Interviewer: How does a small helical binder grip a surface made largely of loops, where acidic side chains and exposed backbone lie among hydrophobic patches? That is the problem at this site on a Streptomyces acyl carrier protein.

The target sequence is: MTNHPHGQSPVAEGDVVAHLGRLLAEMLELEPELIDPDLPLSAYGIDSMTSTRLTEVLERRYEVSLRPGLLFDRPSIAEVAQEVMALLAPAPGTAAG

The starting binder is: SRIIRRIYRIIINEIVAELFRYLERKVKREAGGNRELYKRKLRDAIRLIREIWRRLKRIAERILAAQ

Predicted structure:
Amino acid sequence: MTNHPHGQSPVAEGDVVAHLGRLLAEMLELEPELIDPDLPLSAYGIDSMTSTRLTEVLERRYEVSLRPGLLFDRPSIAEVAQEVMALLAPAPGTAAG
Amino acid sequence: SRIIRRIYRIIINEIVAELFRYLERKVKREAGGNRELYKRKLRDAIRLIREIWRRLKRIAERILAAQ
Repeated sequence: MTNHPHGQSPVAEGDVVAHLGRLLAEMLELEPELIDPDLPLSAYGIDSMTSTRLTEVLERRYEVSLRPGLLFDRPSIAEVAQEVMALLAPAPGTAAG
Repeated sequence: SRIIRRIYRIIINEIVAELFRYLERKVKREAGGNRELYKRKLRDAIRLIREIWRRLKRIAERILAAQ
């Protein structure tokens, strides 16, 4: 079960969601089952500063640049994860088929 | 319509944010500085907010589906 632990391992949206969920549970000192990927982050009382720290952690981990203002839209974890996945995917316009 | 779906999302997200602010103030008063009690009560408040949010989402989807 140890094949491909390198940087070529595919990143699944579920992995990003799980990672964000663990980070939030730690930061908020909540049980992980309280983290719902579709619930808006504002339901946990996350302010913009905490949200910015989350995006910075994601940017370092996945080596992406999240758009400024993403968190003004009051996203859920799933919506943030979808943004990360879109940035990791090959440019879809080149495969317009 | 897509516009109406977006409006429901905005309204539900605002309701949930205000619920958190209201309940967290109540939890702070009840905990009286006791950190463990604060965390326990806050956990219960977030569970309640999550249940309310799920119901609001279902209501919104039923209204949208009736179009």

Designer: In the starting model, the binder's first helix runs past target Pro40, Ala43 and Arg74, while its second presents basic side chains to target Glu29, Glu31 and Asp36. Every structure and binding effect here, however plausible, is computed rather than measured. A script chooses the replacements, all in the binder, and each mutant is compared with the incumbent, the best design so far.

Interviewer: What happens with R50M+W53L, on the second helix?

Designer: Arg50 hydrogen-bonds to the backbone of target Glu33 and rests against Leu39; Trp53 covers target Asp36, Asp38, Leu39 and Pro40. Predicted binding is greatly reduced. The mutant finds no reliable docking position. Losing a hydrogen-bond donor and a broad ring could each matter, but their effects aren't separated.

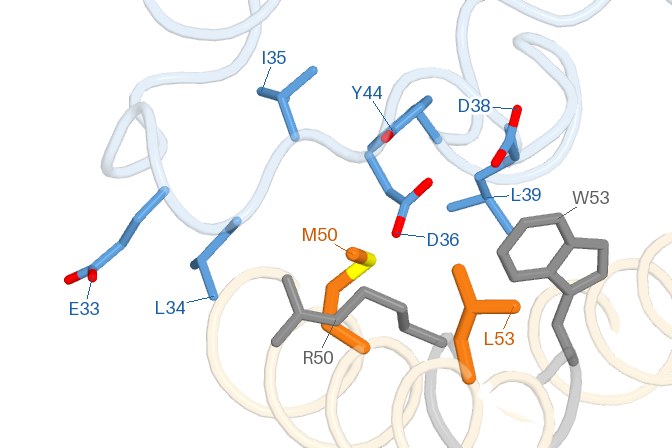
R50M+W53L near target Glu33, Asp36 and Leu39, with old side chains gray, new ones orange and target residues blue. Here and below, any dashes link polar atoms that lie close in one sampled model; the discussion ignores those that don't recur across predictions.

Interviewer: And R50D, alone?

Designer: This changes the same arginine beside target Glu33 and Leu39. The predicted effect is strongly negative, again without a dependable pose. Aspartate is short, cannot donate that hydrogen bond and is probably repelled by the acidic surroundings.

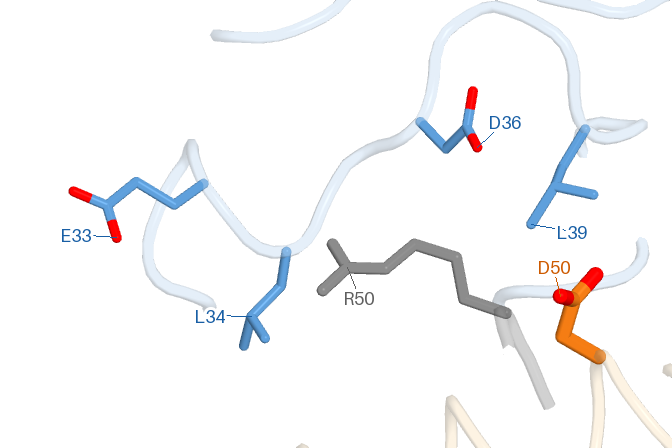
R50D beside target Glu33, Leu34, Asp36 and Leu39.

Interviewer: What about Y22I, on the first helix?

Designer: Tyr22 has no persistent contact with the target. The replacement is predicted to boost binding, so it joins the incumbent. Ile22 makes no lasting contact either, leaving the gain unexplained by the interface.

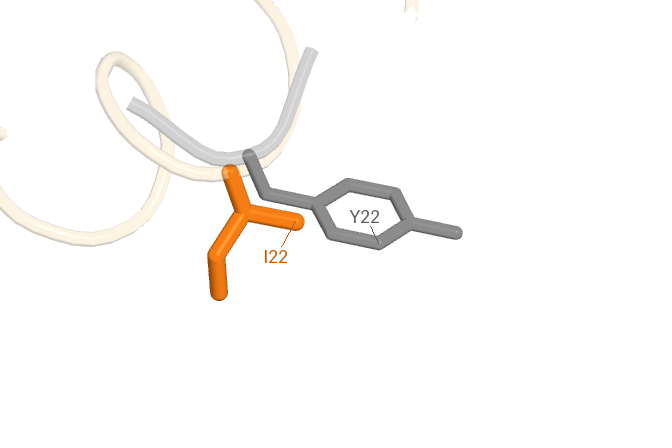
Y22I, with no target residue near enough to draw.

Interviewer: How does the charge reversal E14R fare?

Designer: Glu14, on the first helix, lies against target Arg74 and forms a salt bridge with it. The mutant comes out behind in the prediction. Arg14 sets positive charge next to positive charge, the likely cost, and binder Arg9 loses its hydrogen bond to the backbone of target Asp73.

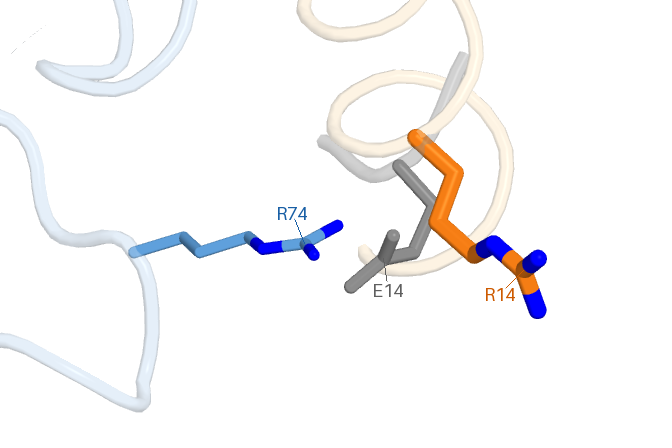
E14R next to target Arg74.

Interviewer: What does I46Y do?

Designer: Ile46, on the second helix, nestles against target Leu30 and Tyr44. The mutant is inferior by the score. Tyr46 keeps those contacts and adds a hydrogen bond to the Tyr44 backbone, but binder Arg9 lets go of target Asp73, and binder Arg50 of target Leu39. The larger ring may nudge the whole binder out of place.

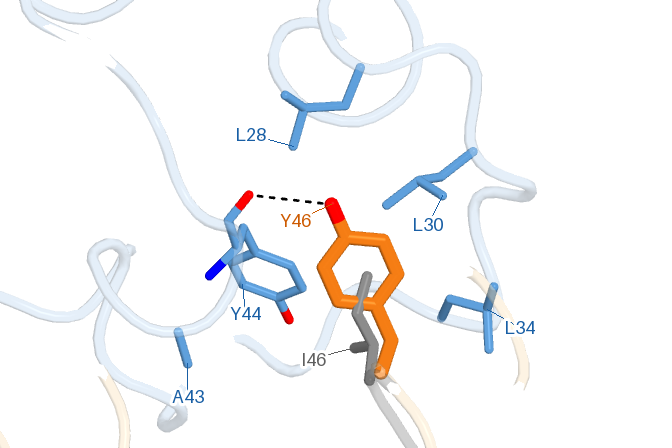
I46Y among target Leu28, Leu30, Leu34, Ala43 and Tyr44.

Interviewer: And N13L+R54N, one on each helix?

Designer: Asn13 touches target Pro40 and Arg74 and hydrogen-bonds to the Arg74 backbone, while Arg54 pairs with target Asp36. Together the replacements are predicted to diminish binding sharply. No trustworthy pose emerges. Leucine's side chain cannot make the hydrogen bond, nor asparagine the salt bridge, so either might be responsible.

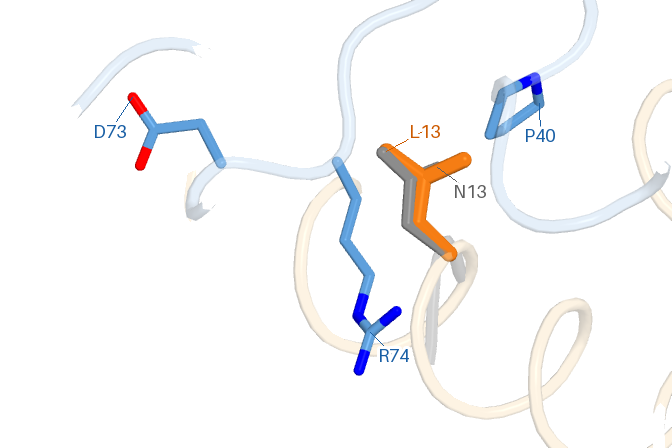
N13L, laid onto the earlier pose, near target Pro40, Asp73 and Arg74.

Interviewer: What about L42R+I49L?

Designer: Both sit on the second helix, where Leu42 only grazes target Leu30 and Ile49 leans on target Ala43. Predicted binding is reduced. Arg42 gains a hydrogen bond to the backbone of target Leu28, while Leu49 hardly reaches Ala43. Looser packing may outweigh the new bond, though either replacement could be at fault.

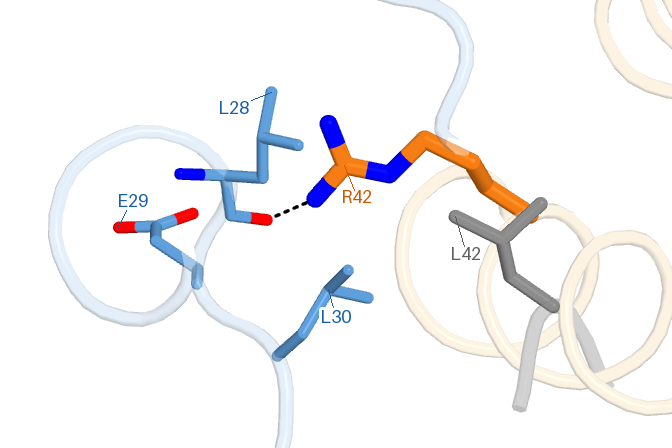
L42R beside target Leu28, Glu29 and Leu30.

Interviewer: What if only position 49 changes, with I49V?

Designer: That shortens the side chain resting on target Ala43 by one carbon. The predicted effect is negative. Val49 just brushes Ala43, and binder Arg9, Val16 and Arg50 lose contacts with target Asp73, Ala43 and Leu39, respectively. Since leucine also makes poor contact, isoleucine's shape and reach both seem to count.

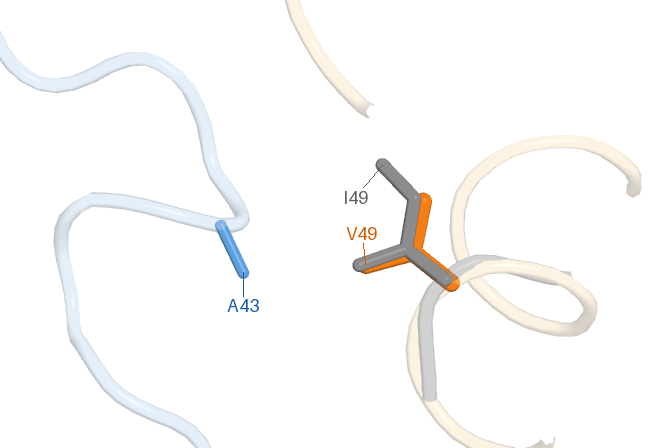
I49V facing target Ala43.

Interviewer: How about R50N?

Designer: In the incumbent, Arg50 lies along target Asp36 and Leu39. This mutant comes out far behind in the prediction, and its placement is unresolved. Asparagine is neutral, so repulsion cannot be the whole story at this position; length, positive charge or both are probably needed.

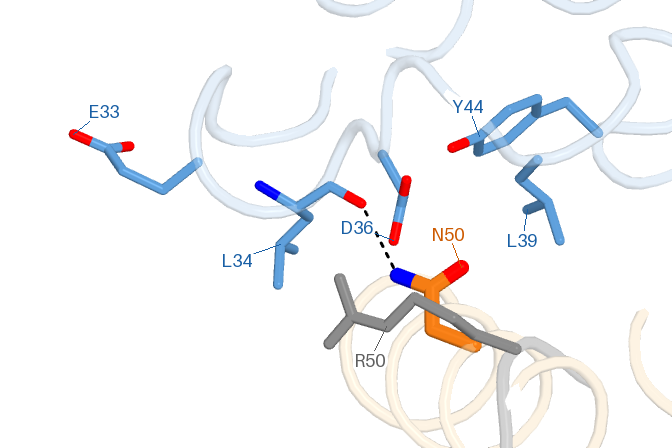
R50N near target Glu33, Leu34, Asp36, Leu39 and Tyr44.

Interviewer: And E14D, which keeps the charge?

Designer: Glu14 offers target Arg74 both a salt bridge and close packing. Shortening it is predicted to diminish binding. Asp14 retains the bridge but not the packing; binder Asn13 also stops nestling against Arg74, and binder Arg43 loses its bridge to target Glu31. Glutamate's extra length apparently matters alongside its charge.

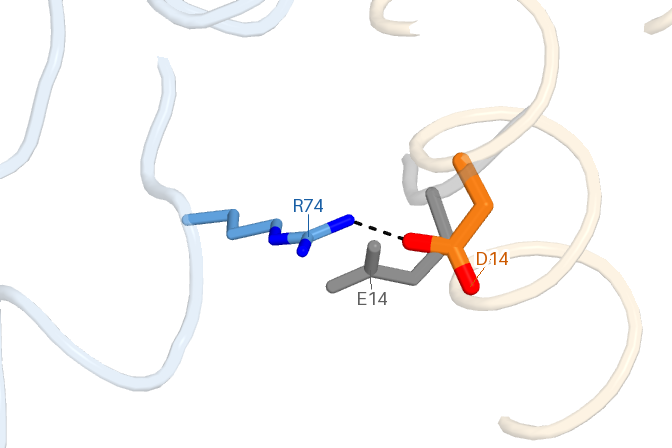
E14D next to target Arg74.

Interviewer: What comes of F20H?

Designer: Phe20, on the first helix, covers target Ala43, Tyr44 and Gly45. Predicted binding is improved, and this mutant becomes the incumbent. His20 preserves those contacts and adds a hydrogen bond to the Ala43 backbone. A polar ring plausibly suits exposed backbone better than a purely hydrocarbon one.

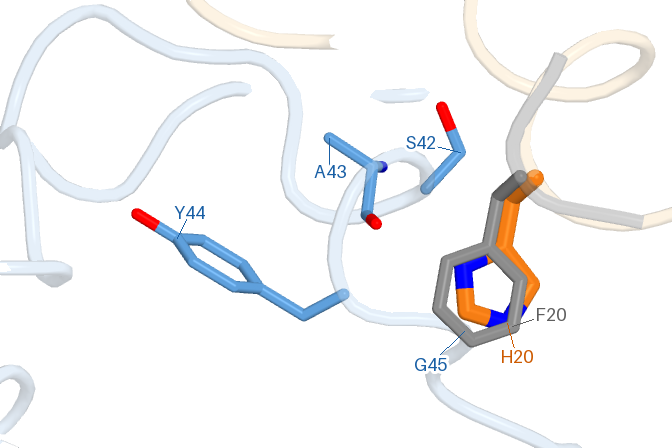
F20H beside target Ser42, Ala43, Tyr44 and Gly45.

Interviewer: And H20Q+W53H on top of that?

Designer: His20 has the contacts just described, and Trp53 now lies over target Asp38, Leu39 and Pro40. The pair comes out ahead in the prediction, and both replacements are carried forward. Gln20 touches Ala43 and Gly45 but gives up the hydrogen bond and Tyr44, while His53 keeps tryptophan's partners. Binder Arg50 gains a hydrogen bond to the backbone of target Leu34, although binder Glu14 loses its packing against target Arg74, and binder Arg54 its bridge to target Asp36. Perhaps the helices settle differently, but neither replacement can be credited alone.

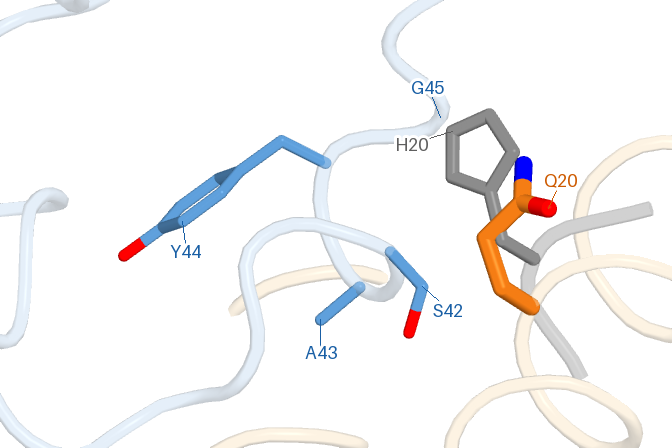
H20Q beside target Ser42, Ala43, Tyr44 and Gly45.

Interviewer: What does N13D do?

Designer: Asn13 still sits against target Pro40 and Arg74, bonded to the Arg74 backbone. The mutant is far inferior by the score. Asp13 scarcely meets either residue, binder Arg9 loses its bond to target Asp73, and binder Val16 leaves Pro40. An acid near arginine looks attractive, but the position probably needs the amide's hydrogen-bond donor, which aspartate lacks.

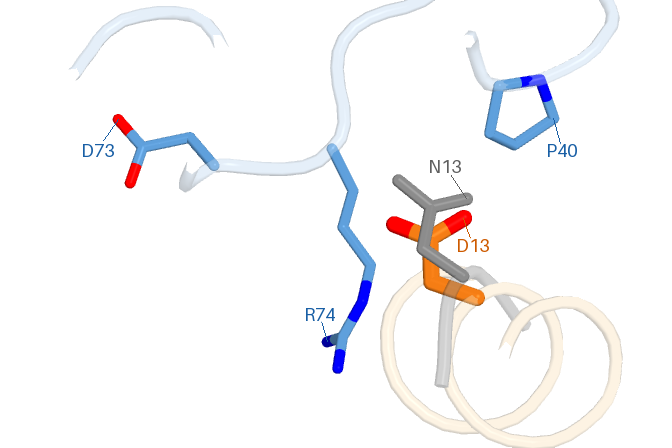
N13D near target Pro40, Asp73 and Arg74.

Interviewer: And combined with a second replacement, as N13D+A17T?

Designer: Ala17, one helical turn beyond Asn13, also touches target Arg74. Predicted binding is steeply reduced. Thr17 contacts and hydrogen-bonds to target Ser42, and Asp13 rests on Pro40 without the Arg74 bond. Binder Arg9 loses its backbone bonds, and binder Arg50 leaves target Leu39. The new hydrogen bond apparently cannot make up for the missing asparagine.

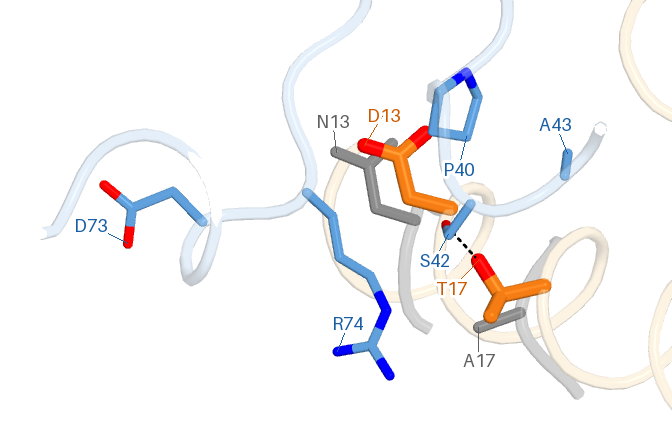
N13D+A17T among target Pro40, Ser42, Ala43, Asp73 and Arg74.

Interviewer: What about I12P?

Designer: Ile12 is in the first helix and makes no sustained target contact. The predicted effect is heavily negative. Pro12 makes none either, yet binder Arg9 and Asn13 lose their hydrogen bonds to the target backbone around Asp73 and Arg74. Proline lacks a backbone NH and probably distorts the helix that positions them.

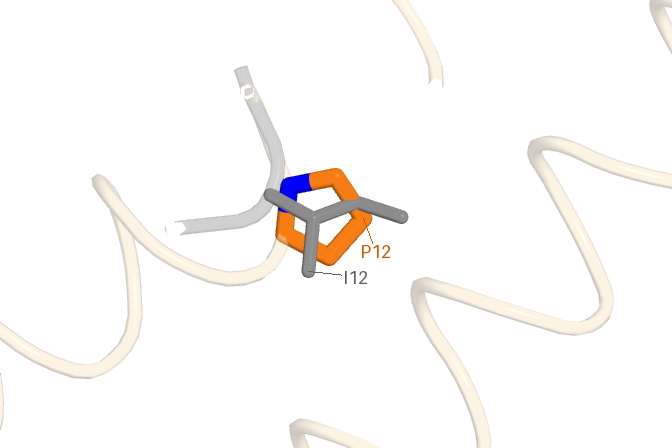
I12P, with no target residue within drawing range.

Interviewer: How does R47M+R54N fare?

Designer: On the second helix, Arg47 lies against target Leu34, while Arg54 no longer has a regular partner. The combination is predicted to diminish binding greatly. The binder docks differently, with Met47 skimming target Ala43, Tyr44 and Gly45 and Asn54 still unengaged. Removing two positive charges may weaken attraction to this acidic face, though their shares are unknown.

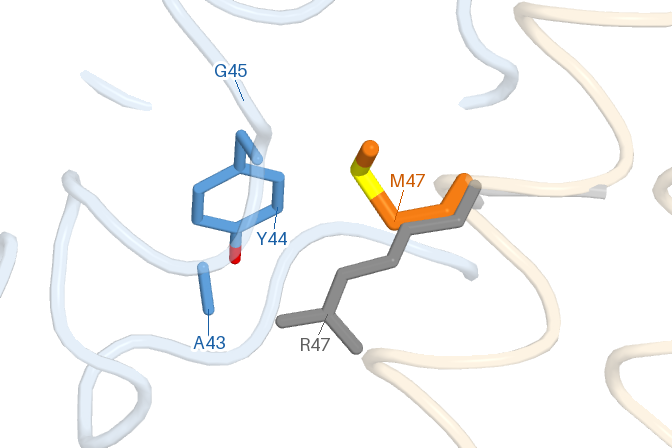
R47M near target Ala43, Tyr44 and Gly45, with the old binder laid onto the new pose.

Interviewer: And A17F+R50K?

Designer: Ala17 touches target Arg74; Arg50 bonds to the backbone of target Glu33 and Leu34 and lies along Asp36 and Leu39. Predicted binding is essentially unchanged, so the incumbent stays. Phe17 still meets Arg74, and Lys50 keeps the backbone bonds and Leu39, though not Asp36. Binder Arg9 and Asn13 lose some contact with Arg74, while binder Arg21 moves clear of its like charge. Lysine seems a workable long, positive substitute, although opposing effects could be cancelling.

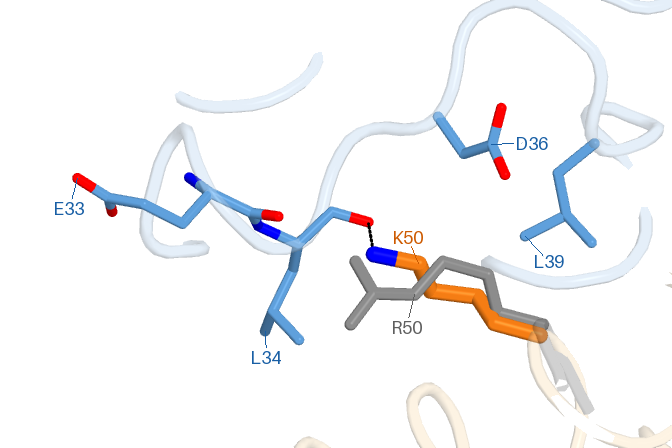
R50K beside target Glu33, Leu34, Asp36 and Leu39.

Interviewer: What happens with R9F+R43N?

Designer: Arg9, on the first helix, bonds to the backbone of target Asp73 and Arg74 and pairs with Glu79. Arg43, on the second, pairs with target Glu31 and touches Leu34. The mutant comes out a long way behind in the prediction. Phe9 holds no stable contact, and binder Asn13 loses its grip on Arg74. Asn43 touches Glu31 and Leu34, trading the salt bridge for a backbone hydrogen bond. Binder Arg35 and Arg54 regain bridges to target Glu29 and Asp36, apparently too little compensation. The broken network around Arg9 is a plausible cause, but it isn't isolated.

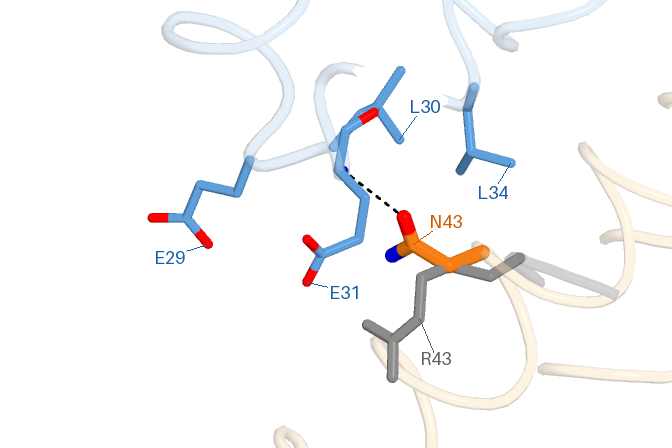
R43N near target Glu29, Leu30, Glu31 and Leu34.

Interviewer: Which design stands best overall?

Designer: The one carrying Y22I+F20Q+W53H relative to the start. Its predicted binding is greatly improved, and its interface is modelled with confidence.

Its sequence is: SRIIRRIYRIIINEIVAELQRILERKVKREAGGNRELYKRKLRDAIRLIREIHRRLKRIAERILAAQ

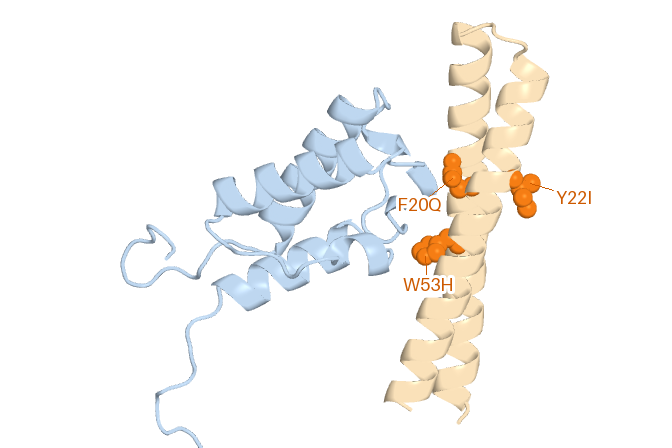
The final complex, with the target pale blue, the binder pale orange and side chains that differ from the start as orange spheres.

Interviewer: So what does this target want from a binder?

Designer: On the binder's first helix, the predictions favor hydrogen-bond donors for the target backbone at Asp73 and Arg74: Arg9, which also pairs with target Glu79, and Asn13. They favor glutamate at 14 for target Arg74, and a polar side chain at 20 beside target Ala43 and Gly45. Isoleucine is preferred to tyrosine at 22, for reasons the contacts don't reveal.

On the second helix, they favor isoleucine at 46, against target Leu30 and Tyr44, and at 49, near target Ala43. Position 50 appears to need a long, positive donor for the backbone of target Glu33 and Leu34. Histidine suffices at 53, over target Leu39 and Pro40, at least alongside Gln20. Binder Lys39, Arg43 and Lys57 meet target Glu29, Glu31 and Asp38, and Arg47 rests on target Leu34.

The predictions argue against short side chains at 50, aspartate at 13, reversing or shortening Glu14, proline within the first helix and stripping away arginines. They also caution against chasing a new hydrogen bond when it costs contacts that already hold the binder in place.